# Substitutions in a nanobody designed against a DUF1398 family protein

Target, a DUF1398 family protein from Bacillaceae: MLDELSQRGINEYEIEVATGQATYKGVYKEFKTDSQVNLVVSDNFNRKKVLAAIANISLPFLAFLQEIAEAGIVSYRVLIQEKKVLYLGARGEEIEEQLKI

Starting nanobody, numbered sequentially like the target: QVQLVESGGGLVQPGGSLRLSCAASGSIFRRYTHGWYRQAPGKQRELVAHITSSGSTNYADSVKGRFTISRDNAKNTVYLQMNSLKPEDTAVYYCNEDRGGLRGEGLVDDDGYGSWGQGTQVTVSS

The predicted pose of the binder on its target:
Amino acid sequence: MLDELSQRGINEYEIEVATGQATYKGVYKEFKTDSQVNLVVSDNFNRKKVLAAIANISLPFLAFLQEIAEAGIVSYRVLIQEKKVLYLGARGEEIEEQLKI
Amino acid sequence: QVQLVESGGGLVQPGGSLRLSCAASGSIFRRYTHGWYRQAPGKQRELVAHITSSGSTNYADSVKGRFTISRDNAKNTVYLQMNSLKPEDTAVYYCNEDRGGLRGEGLVDDDGYGSWGQGTQVTVSS
Repeated sequence: MLDELSQRGINEYEIEVATGQATYKGVYKEFKTDSQVNLVVSDNFNRKKVLAAIANISLPFLAFLQEIAEAGIVSYRVLIQEKKVLYLGARGEEIEEQLKI
Repeated sequence: QVQLVESGGGLVQPGGSLRLSCAASGSIFRRYTHGWYRQAPGKQRELVAHITSSGSTNYADSVKGRFTISRDNAKNTVYLQMNSLKPEDTAVYYCNEDRGGLRGEGLVDDDGYGSWGQGTQVTVSS
């Protein structure tokens, strides 16, 4: 999946957690999906809950968004070549995930 | 494109039962995780249950022991058996075929947005 995005010239993408909206970024263009949901992002950042959601690889995508929204994540970026995910809370809190695939 | 059609909703008294169905077409059904979500007016859509391609199931705490998700790959259909219904189960129930992938990589193709049904209303009222 990430290899297919890279072959299409996409270098990174960002997910807005409240809406599920993705922005895929390439060299000359970006593509933005429609909003799928309207989630409430918690005011209370909870690092333990973010890490638990990251560890639960069986979560469907929307359920994953719901978990990290409840944990205070506002957005995350996926850096495709680095296979890295950078999670951002409302007050600048950061969590890094290294994707194994 | 993927089409999902929910059915089986209705009005039921507390303690009653309903069975929801979700018929899928336009996809390789057995490859995907399917889920039931629900949304009451003024509330967030919440995951109720999901079933993976391998048949593993998971449930929200609020429905454990009362609801059972299942799938029939031959009929491309996901079911939600709802027993011991409570007024707080009142909501529109949506089925979903998860196309987002692990961290959203699947959303790049617009097919991900066609993976929800129209919803079916469940009302639990005396």

The structures and binding effects reported here, however plausible, are predictions and not measurements.

## Step 1: D98R + D109S

In silico, D98R + D109S looked like a large downgrade from the starting design, the initial reference. In CDR3, D98 had packed against target P60 and hydrogen-bonded to the F61 backbone, while D109 formed a salt bridge with target R8. The variant could not be placed reliably, and losing either carboxylate may have been responsible.

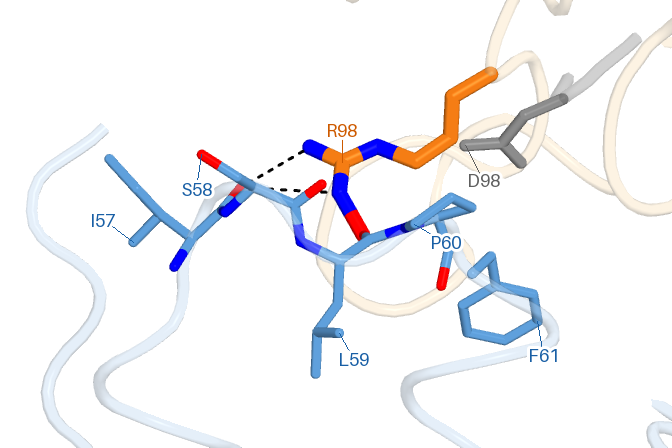
D98R near target P60 and F61, with the old side chain gray, the new one orange and target residues blue. The close-ups each come from a single predicted structure, whose polar contacts are dashed; a bond that most other predictions lack is treated as absent in the text.

## Step 2: D109V + Y113E

D109V + Y113E seemed to hurt predicted binding severely. Valine could not pair with target R8, and glutamate replaced a CDR3 ring that had contacted target T33, D34 and Q36. Repulsion from D34 was possible, but no dependable model emerged.

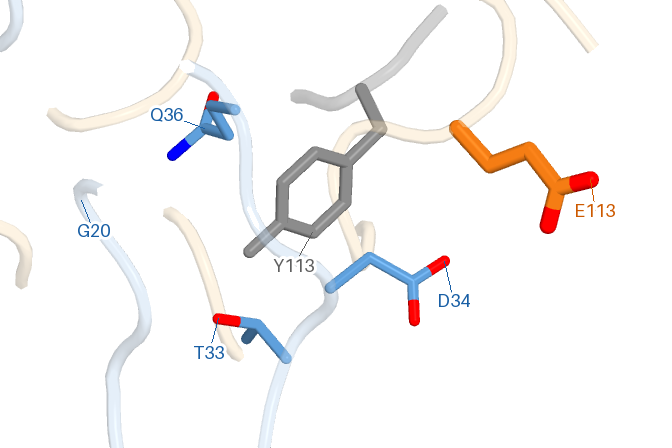
Y113E with target T33, D34 and Q36.

## Step 3: G100D + Y113W

With G100D + Y113W in place, the target was predicted to be engaged less well than by the reference. In CDR3, D100 packed against target F61, which glycine had only grazed. W113 lay against target G20, Q36, V37, F61 and L65 but lacked tyrosine's hydrogen bonds to T33 and D34. Those losses, or a charge beside the target's F61 ring, may have outweighed the added packing.

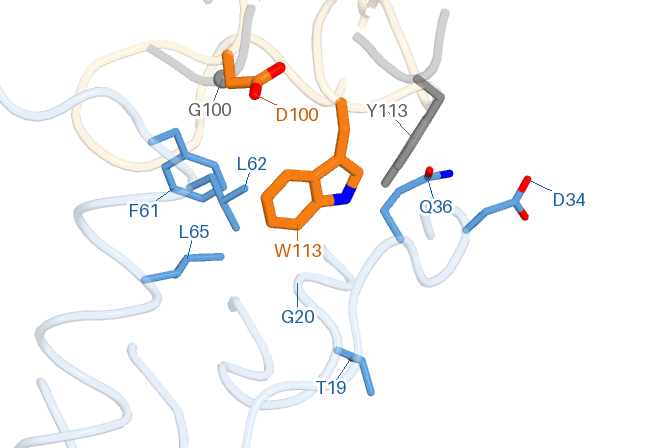
Y113W and G100D with target G20, Q36, F61 and L65.

## Step 4: G104Y + Y113S

Against the reference, G104Y + Y113S was computed to be far worse. The backbone of G104, in CDR3, had hydrogen-bonded to target Y24, and a bulky ring may not have fitted there. Serine also removed the aromatic packing at binder position 113. The binding mode became uncertain.

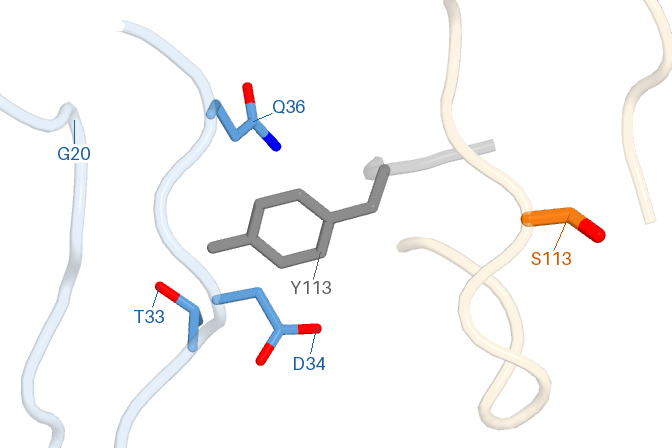
Y113S laid onto the reference pose, with target T33, D34 and Q36.

## Step 5: D98G + E105N

The binder next received D98G + E105N, and predicted binding declined steeply, leaving no trustworthy pose. Glycine removed the side chain that bonded to the backbone of target F61. Asparagine shortened a CDR3 residue that had rested against target M1 and Y13.

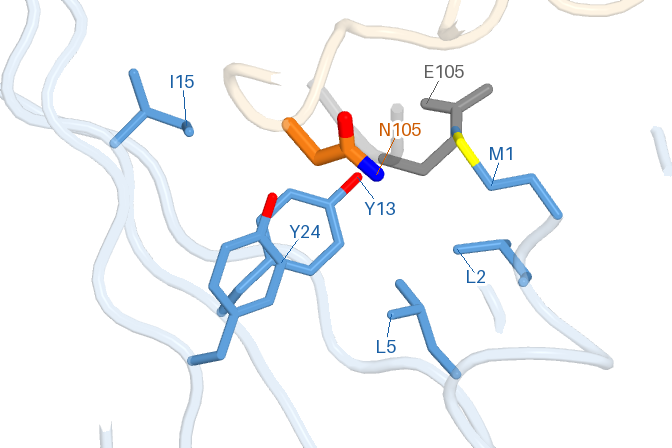
E105N with target M1, L5 and Y13.

## Step 6: D98S + G104I

As a variant of the reference, D98S + G104I was a much weaker predicted binder and could not be positioned with confidence. Serine may have been too short to reach the backbone of target F61. Branched isoleucine may have distorted the loop where G104 bonded to target Y24.

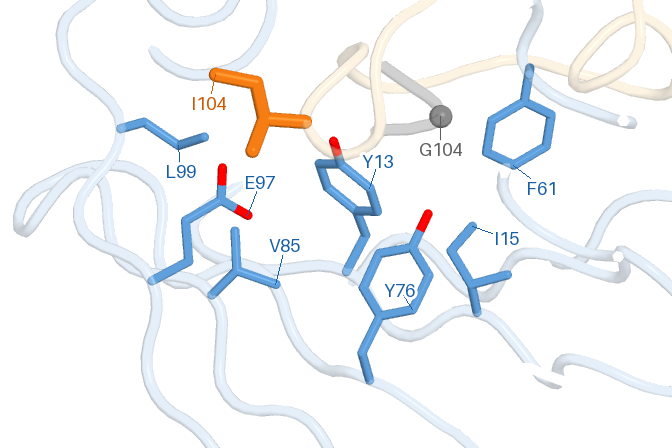
G104I laid onto the reference pose, with target Y13, F61 and Y76.

## Step 7: E105W + V108I

Checked in silico, E105W + V108I looked like an upgrade and became the reference. W105 kept the backbone hydrogen bond to target Y13 and packed against M1 and E4 instead of M1 and Y13. I108, also in CDR3, retained valine's contacts with target L5, R8 and Y24 and additionally reached I10 and F31. Fuller occupation of this largely hydrophobic patch plausibly helped, although binder L102 lost its packing against target I57.

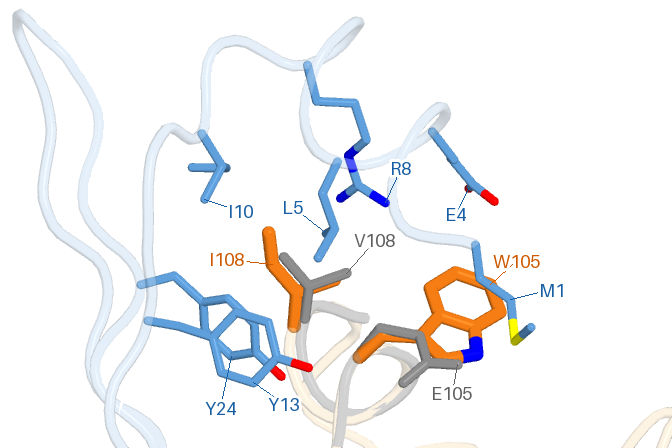
V108I and E105W with target M1, E4, L5, I10 and Y24.

## Step 8: L102V + G104Y

L102V + G104Y appeared very damaging to predicted binding, and no reliable complex was obtained. L102, in CDR3, had only brushed the target, so suspicion fell mainly on replacing the glycine that bonded to target Y24.

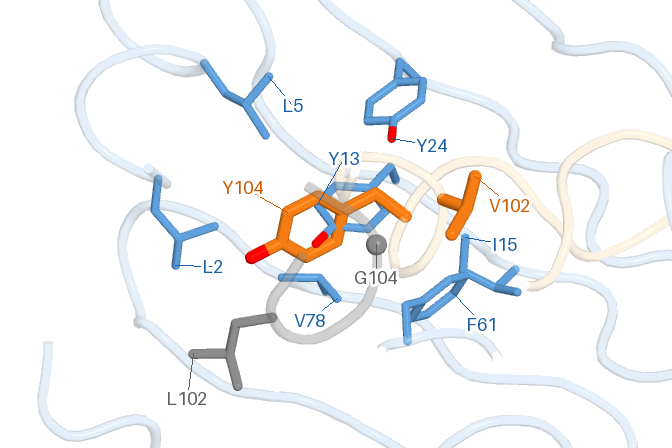
G104Y and L102V laid onto the reference pose, with target Y13, Y24 and F61.

## Step 9: G100L + G104M

With G100L + G104M, modelled engagement was far poorer than the reference's, and the pose was unresolved. G100 had made only marginal contact with target F61. Like tyrosine and isoleucine, flexible methionine may have lacked room at binder position 104, although no substitution there was tested alone.

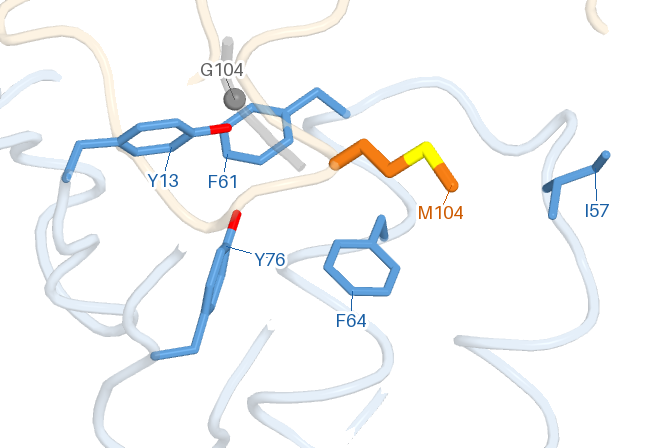
G104M laid onto the reference pose, with target Y13, F61 and Y76.

## Step 10: W105E + I108D

Relative to the reference, W105E + I108D was predicted to be much worse. E105 still touched target M1 and gained a hydrogen bond to the L2 backbone. D108 formed a salt bridge with target R8 but lost L5 and I10, and binder L47 and H50 lost contacts with target P60 and S58, respectively. Since glutamate had occupied position 105 originally, a charge in the hydrophobic patch at 108 was the likelier cause.

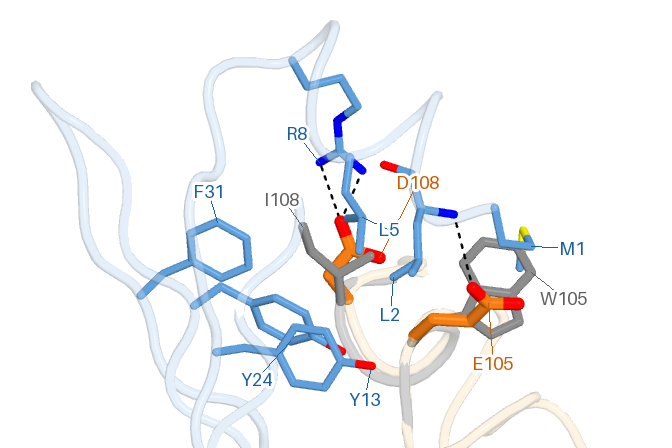
W105E and I108D with target M1, L2, L5, R8 and F31.

## Step 11: W105L + D110R

W105L + D110R was introduced, and computed binding fell sharply. L105 packed against target M1, L2 and Y13 rather than M1 and E4, keeping its backbone bond. Neither residue at CDR3 position 110 touched the target consistently, and framework L47 lost target P60. These contacts did not explain so large a decline.

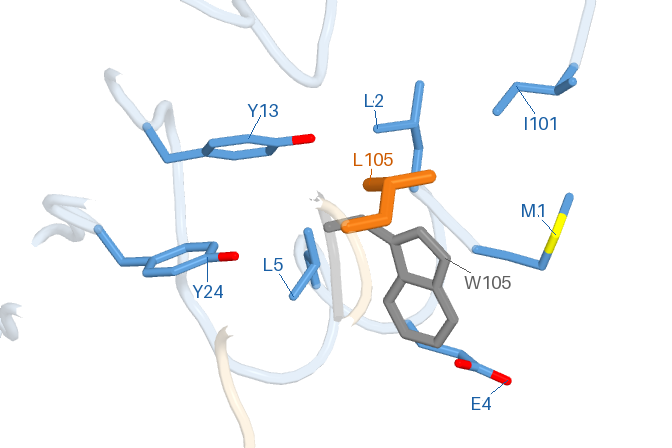
W105L with target M1, L2, E4 and Y13.

## Step 12: H50S + Y113Q

The H50S + Y113Q variant was a stronger predicted binder and became the reference. In CDR2, H50 had hydrogen-bonded to target S58 and packed along S58 to P60; serine touched only P60. Y113, which in the preceding reference lay against target G20, Q36, V37, F61, L62 and L65, gave way to a glutamine that merely grazed Q36.

New contacts appeared elsewhere: binder T33 with target P60, binder T52 with target S58, and a hydrogen bond from binder N58 to target N56. The smaller side chains may have let CDR1 and CDR2 settle closer to this target loop.

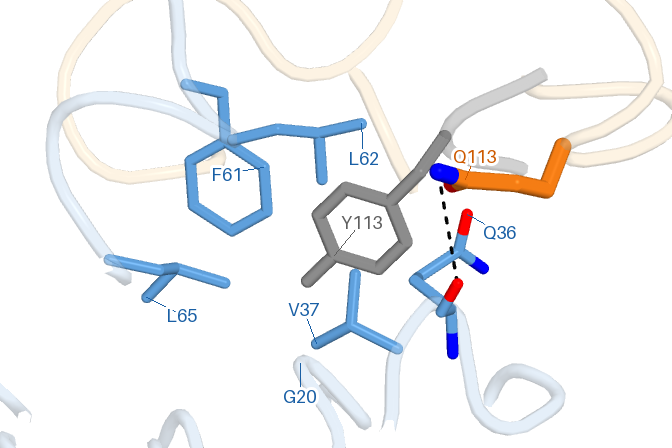
Y113Q with target G20, Q36, F61 and L65.

## Step 13: W105E + I108V

In silico, W105E + I108V looked like a wash, and the reference was retained. E105 exchanged target E4 for Y13 packing, V108 lost target I10 and F31, and both backbone hydrogen bonds persisted. Because this reversed step 7, the benefit of the larger residues appeared dependent on context, or uncertain.

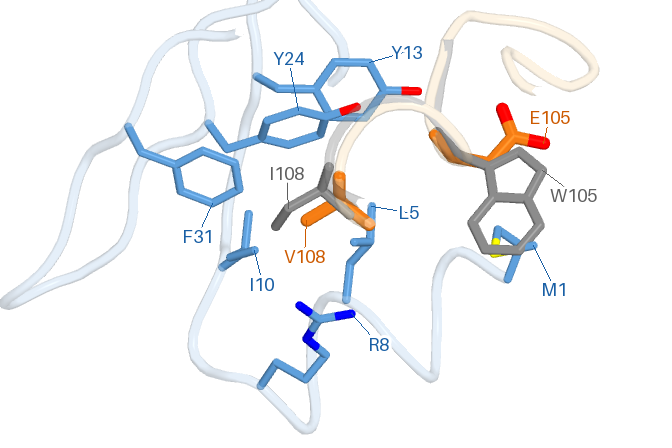
I108V and W105E with target M1, I10, Y13 and F31.

## Step 14: T52Y + W105Y

T52Y + W105Y seemed to hurt predicted binding greatly. Y52, in CDR2, still packed against target S58, but binder N58 lost its hydrogen bonds to that serine. Y105 kept target M1 and the Y13 backbone bond but lost E4. Crowding by Y52 was a possible cause, though it was not isolated.

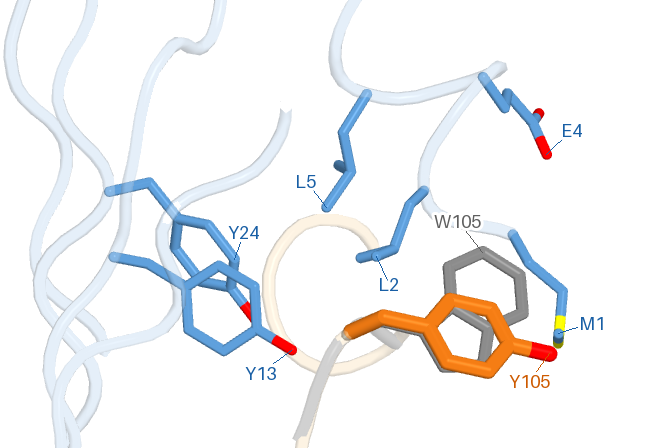
W105Y with target M1, E4 and Y13.

## Step 15: S50A + R103N

With S50A + R103N, predicted engagement fell far below the reference's, and no credible pose remained. S50 had contacted only target P60. R103, in CDR3, had formed a salt bridge with target E97, packed against F64 and Y76, and hydrogen-bonded to Y13, I54, Y76 and Y87. Short, neutral asparagine probably could not sustain that network.

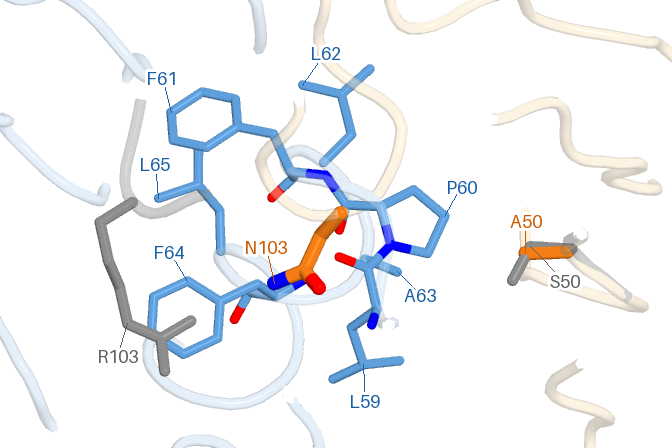
R103N and S50A laid onto the reference pose, with target P60, F61 and F64.

## Step 16: N58V + Q113A

Against the reference, N58V + Q113A was computed to be about equivalent and was not carried forward. In CDR2, V58 replaced hydrogen bonds to target N56 and S58 with packing against S58. A113, like glutamine, only skimmed target Q36. Neither polar side chain appeared essential.

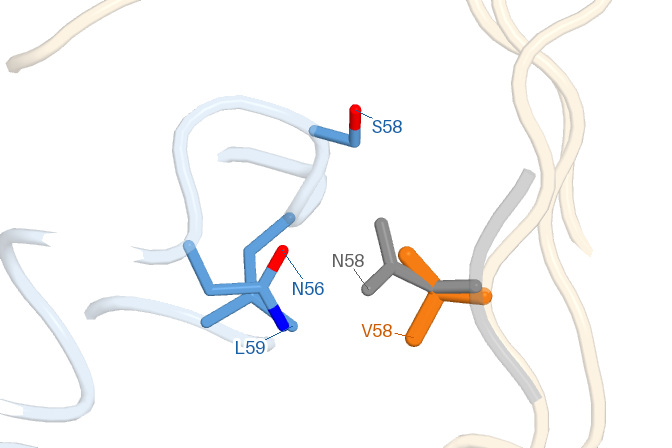
N58V with target N56, S58 and L59.

## Final design and target preferences

The best design carried H50S + E105W + V108I + Y113Q and was predicted to bind far better than the starting nanobody, with a confidently modelled interface.

Final sequence: QVQLVESGGGLVQPGGSLRLSCAASGSIFRRYTHGWYRQAPGKQRELVASITSSGSTNYADSVKGRFTISRDNAKNTVYLQMNSLKPEDTAVYYCNEDRGGLRGWGLIDDDGQGSWGQGTQVTVSS

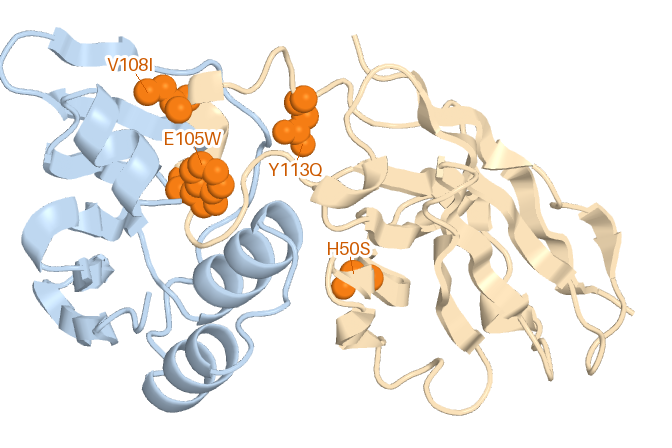
The final complex, with the target pale blue, the binder pale orange and side chains differing from the start as orange spheres.

The predictions favored an interface carried by CDR3, although paired substitutions left individual contributions inferred. They favored arginine at binder position 103 for target E97 and the nearby aromatics, aspartate at 98 for the target F61 backbone, aspartate at 109 for target R8, and glycine at 104 beside target Y24. Binder L107, never varied, packed against target A22, Y24 and F61.

Isoleucine or valine at binder position 108 suited the patch around target L5 and Y24, and tryptophan or glutamate served at 105. Serine at 50, together with a smaller, neutral residue at 113, was favored, apparently letting CDR1 and CDR2 meet the target loop from N56 to P60. The predictions argued against replacing D98, R103, G104 or D109, against a negative charge at 108 and, more tentatively, against bulk at 52.